# Mutating a nanobody against a Bacteroidota HMA domain-containing protein

The starting design is a nanobody modelled against an HMA domain-containing protein from Bacteroidota. All structures and binding outcomes here are computed predictions, not measurements.

Starting nanobody: QWQLVESGGGLVQAGGSLRLSCTASGRSISDLDVGWYRQTAGNEREWVAYIDSGGDTDYADSVKGRFTISRDNAKNTVYLQMNSLKPEDTAVYYCAAYLARERGSIYSVTLLSWGQGTPVTVSS

Target: MNTLQFKTNINCANCVRAVTPTLNGEPAIASWQVDTENPNKVLTVTTDLSEAQVLALVADAGFQAEKA

Co-folded model of the target and the binder:
Amino acid sequence: MNTLQFKTNINCANCVRAVTPTLNGEPAIASWQVDTENPNKVLTVTTDLSEAQVLALVADAGFQAEKA
Amino acid sequence: QWQLVESGGGLVQAGGSLRLSCTASGRSISDLDVGWYRQTAGNEREWVAYIDSGGDTDYADSVKGRFTISRDNAKNTVYLQMNSLKPEDTAVYYCAAYLARERGSIYSVTLLSWGQGTPVTVSS
């Protein structure tokens, strides 16, 4: 498993709650973390998924992400 | 090792009700968040409902008003009460448990376990 980091627009508790079902529904994600007060709102994901697959999940949840 | 076991699935007619159980053994569920997901063949798992360790709940739009998630920490069990069932609710239902932390502005989640699944069939 690798740790991937992304700049995002996940900027509040409600945003975290909104993205949670999508990230938690992916069995290949072992853990994830977001710091909503970080300037870049960095999402950290521990997974065997590719960066492209994680970007697609974040987009499906209604948020924006880009490789950090 | 600890595990989650789903039960309560079966065959039911449209409009009927079922109650699913997600019971943990080997670890207390009281500090864990639990989600219910469902899956049909050839499709991704779909989120259904979520309950955090404090008892707060959330639901997918497709089940709001029909499904109720609850927890009984003394029985180490999370329930999904499914009412007004429709044929499109037919799926294998899975529970999953997570350790979630909030420290200031930092939110983190670790997947601990998925259950084996319990099949639900809703006939018309």

Numbering runs sequentially along each chain, not by an antibody scheme. The nanobody's CDR3 loop lies along a target strand, where Ser105, Tyr107, Val109 and Leu111 form backbone hydrogen bonds with target Thr36, Val34, Trp32 and Ala30, respectively. Nanobody Tyr98, also in CDR3, and framework residues Tyr37, Trp47 and Trp114 meet a target helix around Pro21, Asn24 and Gly25.

Each step mutates the template, the best nanobody so far, which changes only when predicted binding improves.

## Step 1: leucine 111 to phenylalanine

Leu111 pairs its backbone with target Ala30. With phenylalanine, predicted affinity decreases. The pairing survives, but nanobody Thr110 loses its packing against target Ser31, so the ring may disturb its neighbour.

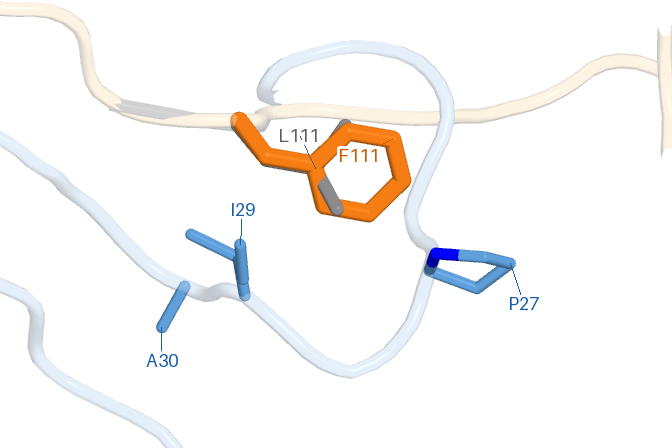
Leucine 111 (gray, old) to phenylalanine (orange, new), with target Pro27, Ile29 and Ala30 (blue). Dashes in these pictures mark polar contacts in a single prediction; the description keeps to bonds found in a majority of the models.

## Step 2: aspartate 58 to glutamine, serine 105 to arginine, tyrosine 107 to tryptophan

Asp58, in CDR2, grazes target Arg17. Ser105 bonds to target Asp35 and Thr36, while Tyr107 rests against target Ala13, Val16 and Thr36. Predicted affinity falls sharply.

Gln58 gains a bond to the Arg17 backbone, but Arg105 loses Asp35, and Trp107 trades Ala13 and Thr36 for target Trp32. The larger residues may fit poorly, though none is tested alone.

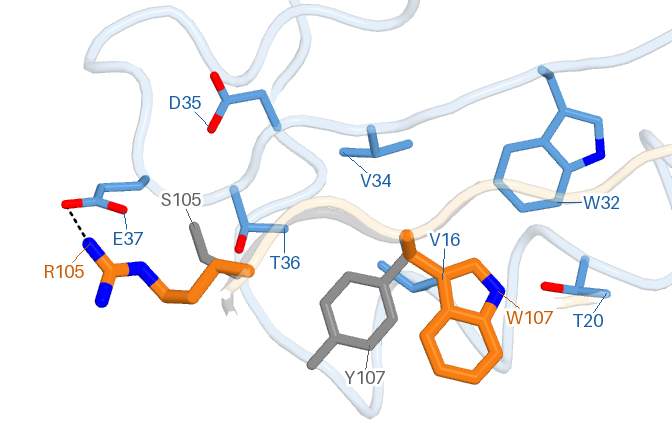
Tyrosine 107 to tryptophan and serine 105 to arginine, with target Val16, Trp32 and Asp35.

## Step 3: serine 105 to methionine

The Ser105 hydroxyl bonds to target Asp35. Predicted affinity holds steady. Methionine gives up that bond but keeps the backbone bonds to target Thr36, suggesting the hydroxyl is dispensable.

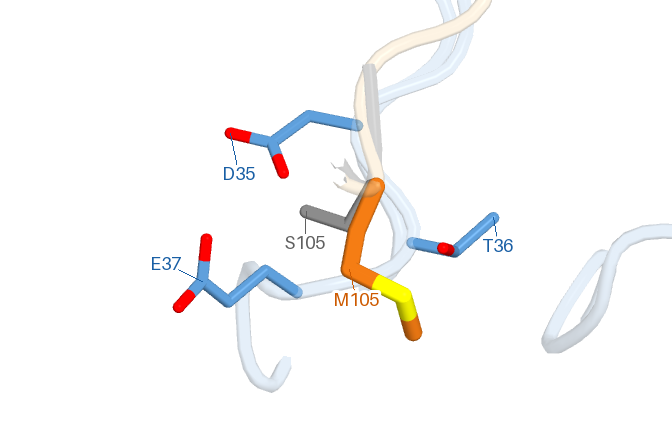
Serine 105 to methionine, with target Asp35, Thr36 and Glu37.

## Step 4: tyrosine 98 to tryptophan

Tyr98 lies against target Asn24 and hydrogen-bonds to its backbone. Predicted affinity increases, and Trp98 enters the template. Tryptophan keeps the packing without the bond, so its broader ring probably covers this end of the helix better.

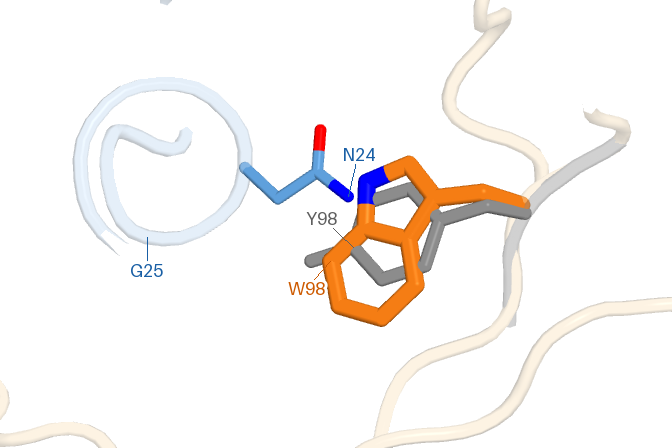
Tyrosine 98 to tryptophan, with target Asn24 and Gly25.

## Step 5: leucine 111 to phenylalanine

In the new template, Leu111 still pairs with target Ala30. By the model, the mutant is far less likely to bind. Phe111 adds packing against Ala30, but nanobody Trp114 loses target Gly25, again suggesting that a ring here unsettles nearby contacts.

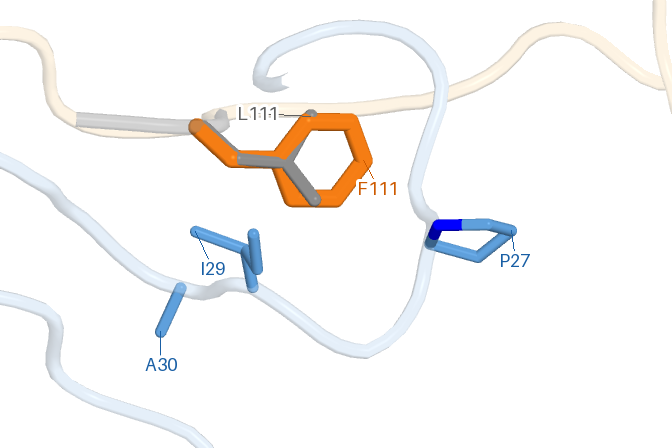
Leucine 111 to phenylalanine, with target Pro27, Ile29 and Ala30.

## Step 6: serine 105 to asparagine, tyrosine 107 to valine, valine 109 to tryptophan

Ser105, Tyr107 and Val109 contact target Asp35, Val16 and Trp32, respectively. A large decrease in predicted affinity follows. Trp109 reaches target Val16 and Thr20, but Val107 loses Val16 and Asn105 loses Asp35. Bulk at 109 apparently fails to offset these losses, and may itself be costly.

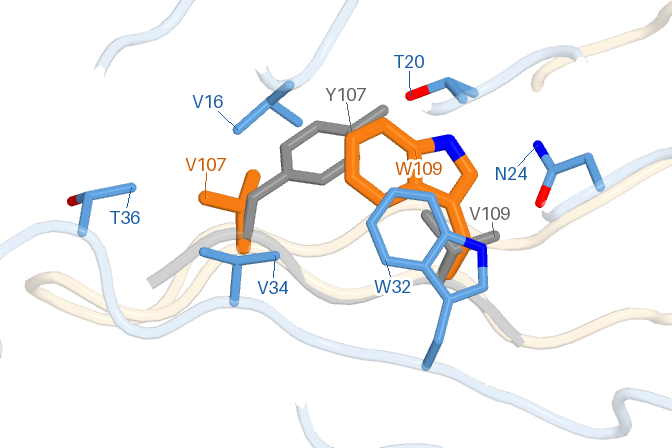
Valine 109 to tryptophan and tyrosine 107 to valine, with target Val16, Thr20 and Trp32.

## Step 7: valine 109 to isoleucine

Val109 meets target Trp32 through packing and backbone pairing. Predicted affinity is essentially unchanged. Isoleucine keeps both contacts, and its extra carbon seems to add nothing useful.

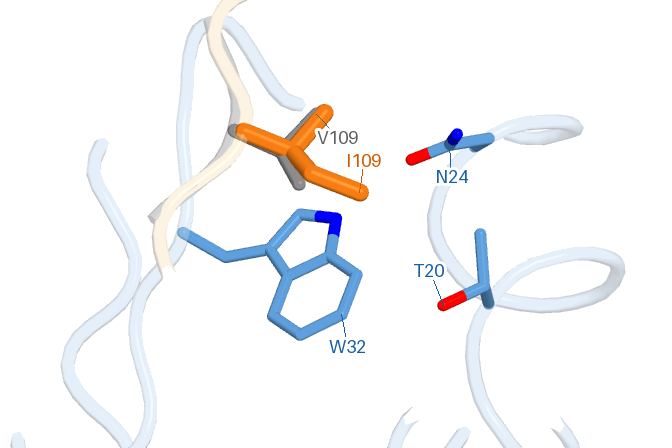
Valine 109 to isoleucine, with target Thr20, Asn24 and Trp32.

## Step 8: serine 105 to asparagine, tyrosine 107 to isoleucine, serine 108 to isoleucine

Ser105 bonds to target Asp35 and Thr36, while Tyr107 and Ser108 touch target Val16 and Gln33, respectively. The model makes binding less likely. Both isoleucines keep those contacts, but Asn105 loses its hydrogen bonds, possibly loosening that end of the pairing.

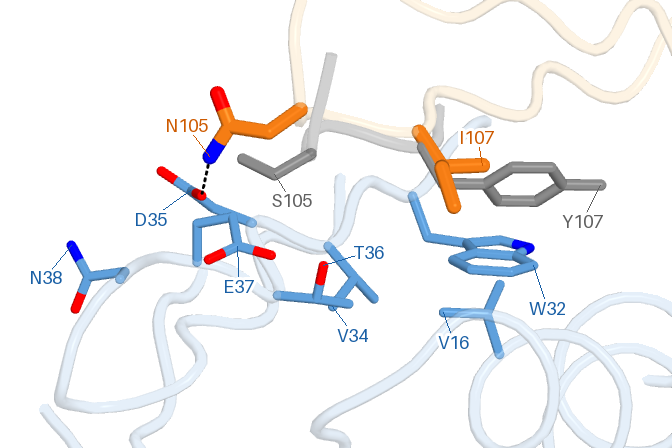
Tyrosine 107 to isoleucine and serine 105 to asparagine, with target Val16, Asp35 and Thr36.

## Step 9: tryptophan 98 to phenylalanine, glutamate 102 to arginine, threonine 110 to alanine

Within CDR3, Trp98 covers target Asn24, Glu102 has no lasting target partner, and Thr110 skims target Ala30 and Ser31. Predicted affinity decreases. The contacts stay alike and do not explain why, though the smaller ring at 98 is one candidate.

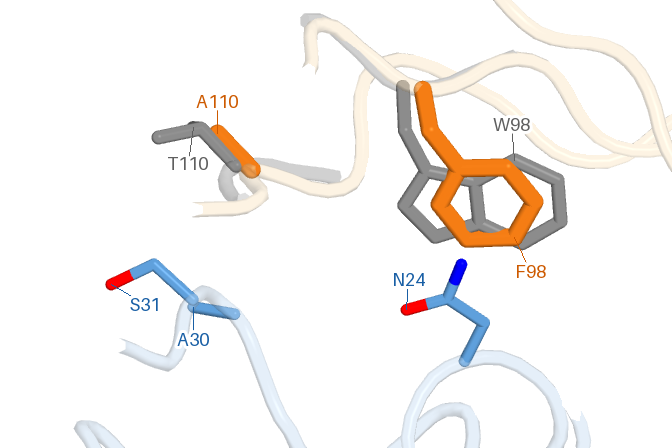
Threonine 110 to alanine and tryptophan 98 to phenylalanine, with target Asn24, Ala30 and Ser31.

## Step 10: tryptophan 98 to glutamine

Trp98 sits against target Asn24. With glutamine, predicted affinity drops steeply. Gln98 still touches Asn24, but nanobody Tyr37 loses its bonds to the backbone of target Pro21 and Gly25, and nanobody Tyr50 leaves target Thr20. Nanobody Glu44 also nears the like-charged target Asp60. A large ring at 98 may therefore help seat the whole framework.

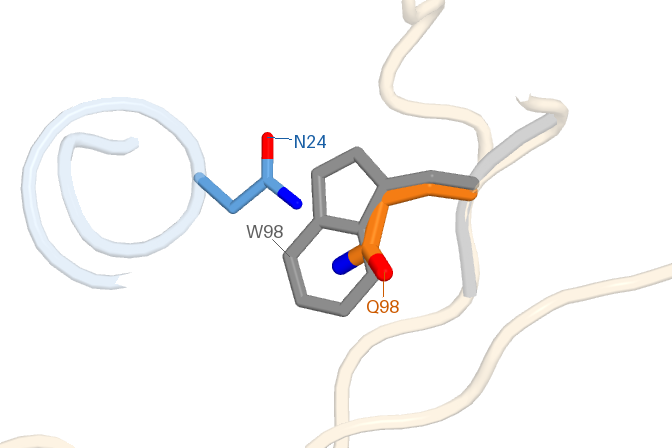
Tryptophan 98 to glutamine, with target Asn24.

## Step 11: threonine 110 to serine

Thr110 only brushes target Ala30 and Ser31. Predicted affinity stays level. Serine touches them just as lightly, so the threonine methyl probably contributes little.

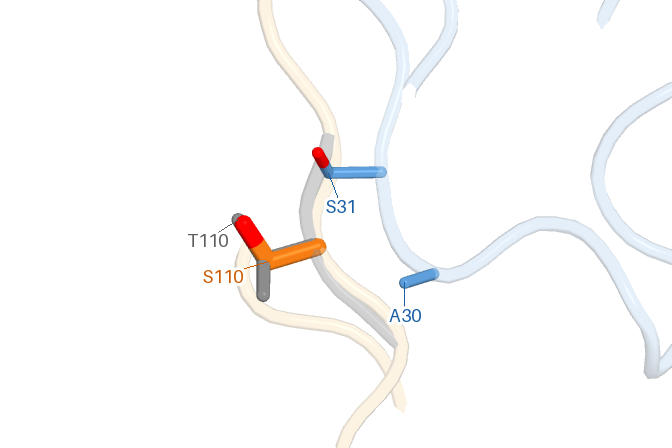
Threonine 110 to serine, with target Ala30 and Ser31.

## Step 12: serine 108 to arginine

Ser108 rests against target Gln33. By the model, binding is about as likely as before. Arginine adds a hydrogen bond to Gln33 while nanobody Ser105 loses one to target Thr36, and the changes may cancel.

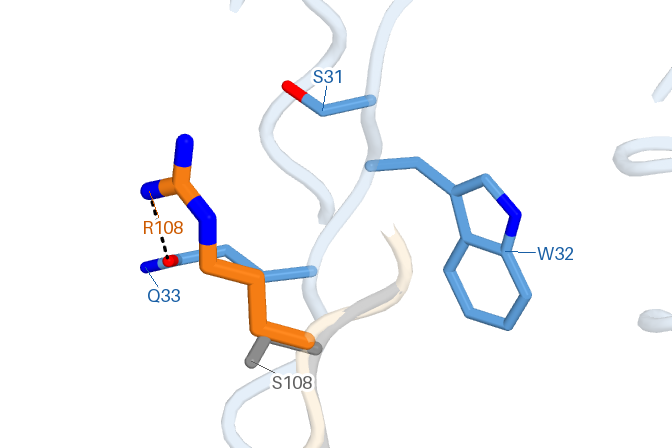
Serine 108 to arginine, with target Ser31, Trp32 and Gln33.

## Step 13: serine 108 to alanine

This mutation removes the Ser108 hydroxyl beside target Gln33. Predicted affinity hardly moves. Alanine only grazes target Trp32 and Gln33, and nanobody Tyr50 loses target Thr20, suggesting that neither packing contact is essential.

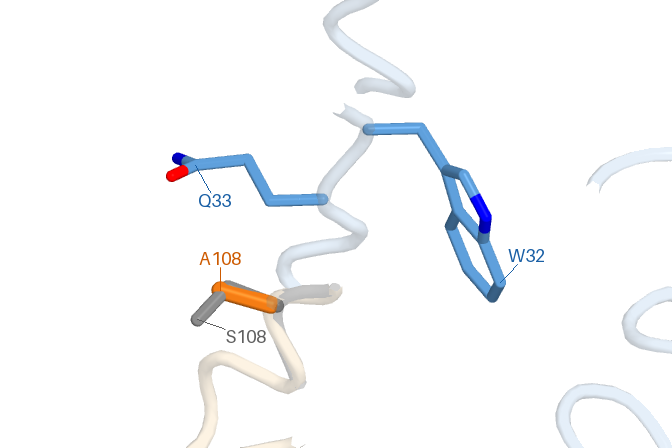
Serine 108 to alanine, with target Trp32 and Gln33.

## Step 14: valine 109 to threonine

Val109 lies against target Trp32 and pairs with its backbone. The model finds similar affinity. Threonine preserves both contacts, so a compact, branched shape may matter more here than being fully nonpolar.

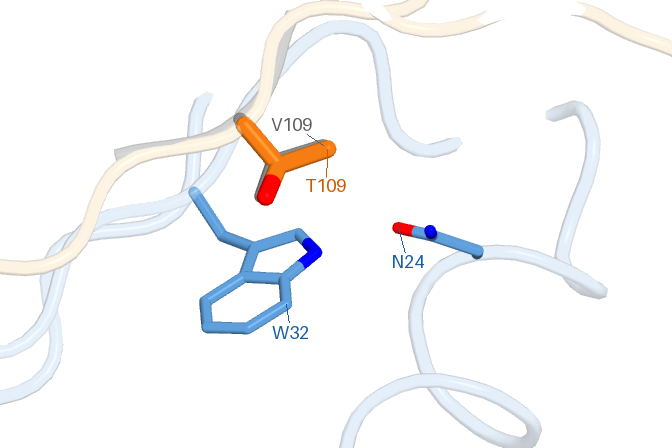
Valine 109 to threonine, with target Asn24 and Trp32.

## Step 15: serine 105 to aspartate, tyrosine 107 to phenylalanine, leucine 111 to isoleucine

Ser105 contacts target Asp35, Thr36 and Glu37, Tyr107 touches target Val16, and Leu111 pairs with target Ala30. Predicted affinity decreases greatly.

Phe107 and Ile111 both add packing, but Asp105 puts negative charge beside Glu37, and nanobody Glu44 approaches target Asp60. Repulsion is a plausible cause, although the mutations' effects cannot be separated.

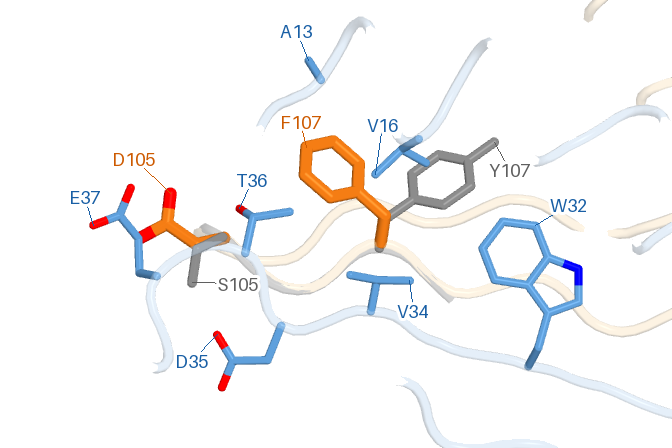
Tyrosine 107 to phenylalanine and serine 105 to aspartate, with target Val16, Asp35 and Glu37.

## Step 16: isoleucine 106 to leucine

Ile106 lies across target Gln33 and Asp35. By the model, the mutant is more likely to bind, and Leu106 joins the template. Leucine keeps the same partners, while nanobody Trp114 gains contact with target Pro27. Moving the side-chain branch away from the backbone may let CDR3 settle better.

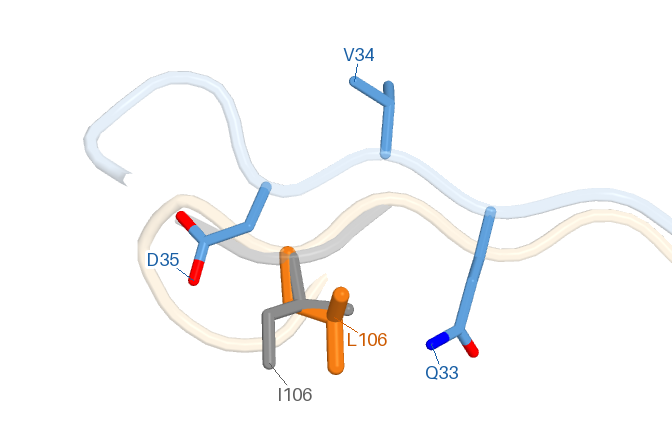
Isoleucine 106 to leucine, with target Gln33, Val34 and Asp35.

## Step 17: alanine 100 to serine, arginine 101 to serine, serine 105 to glycine

Ala100 and Arg101, in CDR3, make no consistent target contact, while Ser105 meets target Asp35, Thr36 and Glu37. Predicted affinity increases, and the template takes all three mutations.

Neither new serine engages the target, and Gly105 keeps only the backbone bonds to Thr36. Contacts do not explain the gain; perhaps the loop adopts its bound shape more easily.

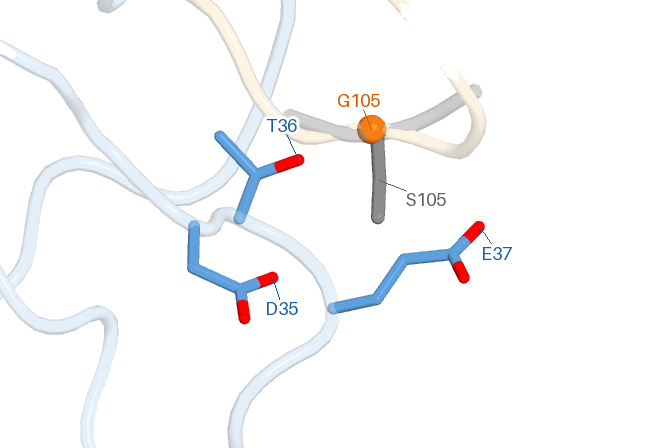
Serine 105 to glycine, with target Asp35, Thr36 and Glu37.

## Step 18: tyrosine 107 to aspartate

In this template, Tyr107 touches target Ala13, Val16 and Thr36. Binding becomes much less likely in the model. Aspartate retains Val16 and the backbone bond to target Val34 but loses Ala13 and Thr36. A short, charged side chain probably suits this largely nonpolar patch poorly.

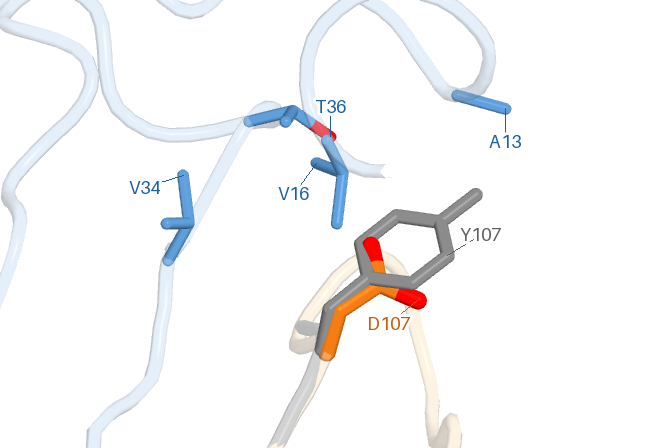
Tyrosine 107 to aspartate, with target Ala13, Val16, Val34 and Thr36.

## The final design

The best design is the template from step 17: QWQLVESGGGLVQAGGSLRLSCTASGRSISDLDVGWYRQTAGNEREWVAYIDSGGDTDYADSVKGRFTISRDNAKNTVYLQMNSLKPEDTAVYYCAAWLSSERGGLYSVTLLSWGQGTPVTVSS

It carries tyrosine 98 to tryptophan, alanine 100 to serine, arginine 101 to serine, serine 105 to glycine and isoleucine 106 to leucine. Its predicted affinity is far above that of the start. The interface is modelled with confidence and includes a salt bridge between nanobody Asp58 and target Arg17.

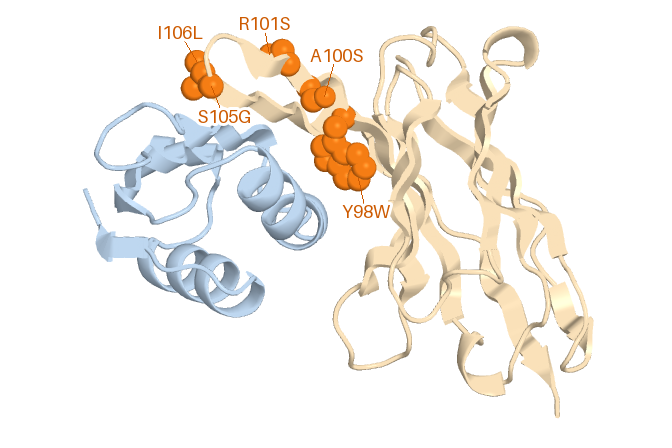
The final complex, with the target pale blue, the nanobody pale orange and its mutated side chains as orange spheres.

## What this target wants from a binder

The predictions favor a CDR3 that pairs with the target backbone from Ala30 to Thr36 through nanobody positions 105, 107, 109 and 111, while framework Tyr37, Trp47 and Trp114 rest around the adjacent helix.

On the nanobody, they favor a large aromatic at 98, with tryptophan the best tried, leucine at 106 and 111, and tyrosine at 107. Position 109 accepts valine, isoleucine or threonine, and 108 and 110 tolerate the single mutations tried. At 105, backbone bonding appears to matter more than side-chain contacts, and glycine does well alongside serines at 100 and 101.

The predictions disfavor glutamine at 98, aspartate at 107 and phenylalanine at 111. Less certainly, since the evidence comes from combined mutations, they also argue against tryptophan at 109 and negative charge at 105, beside the target's acidic Asp35 and Glu37.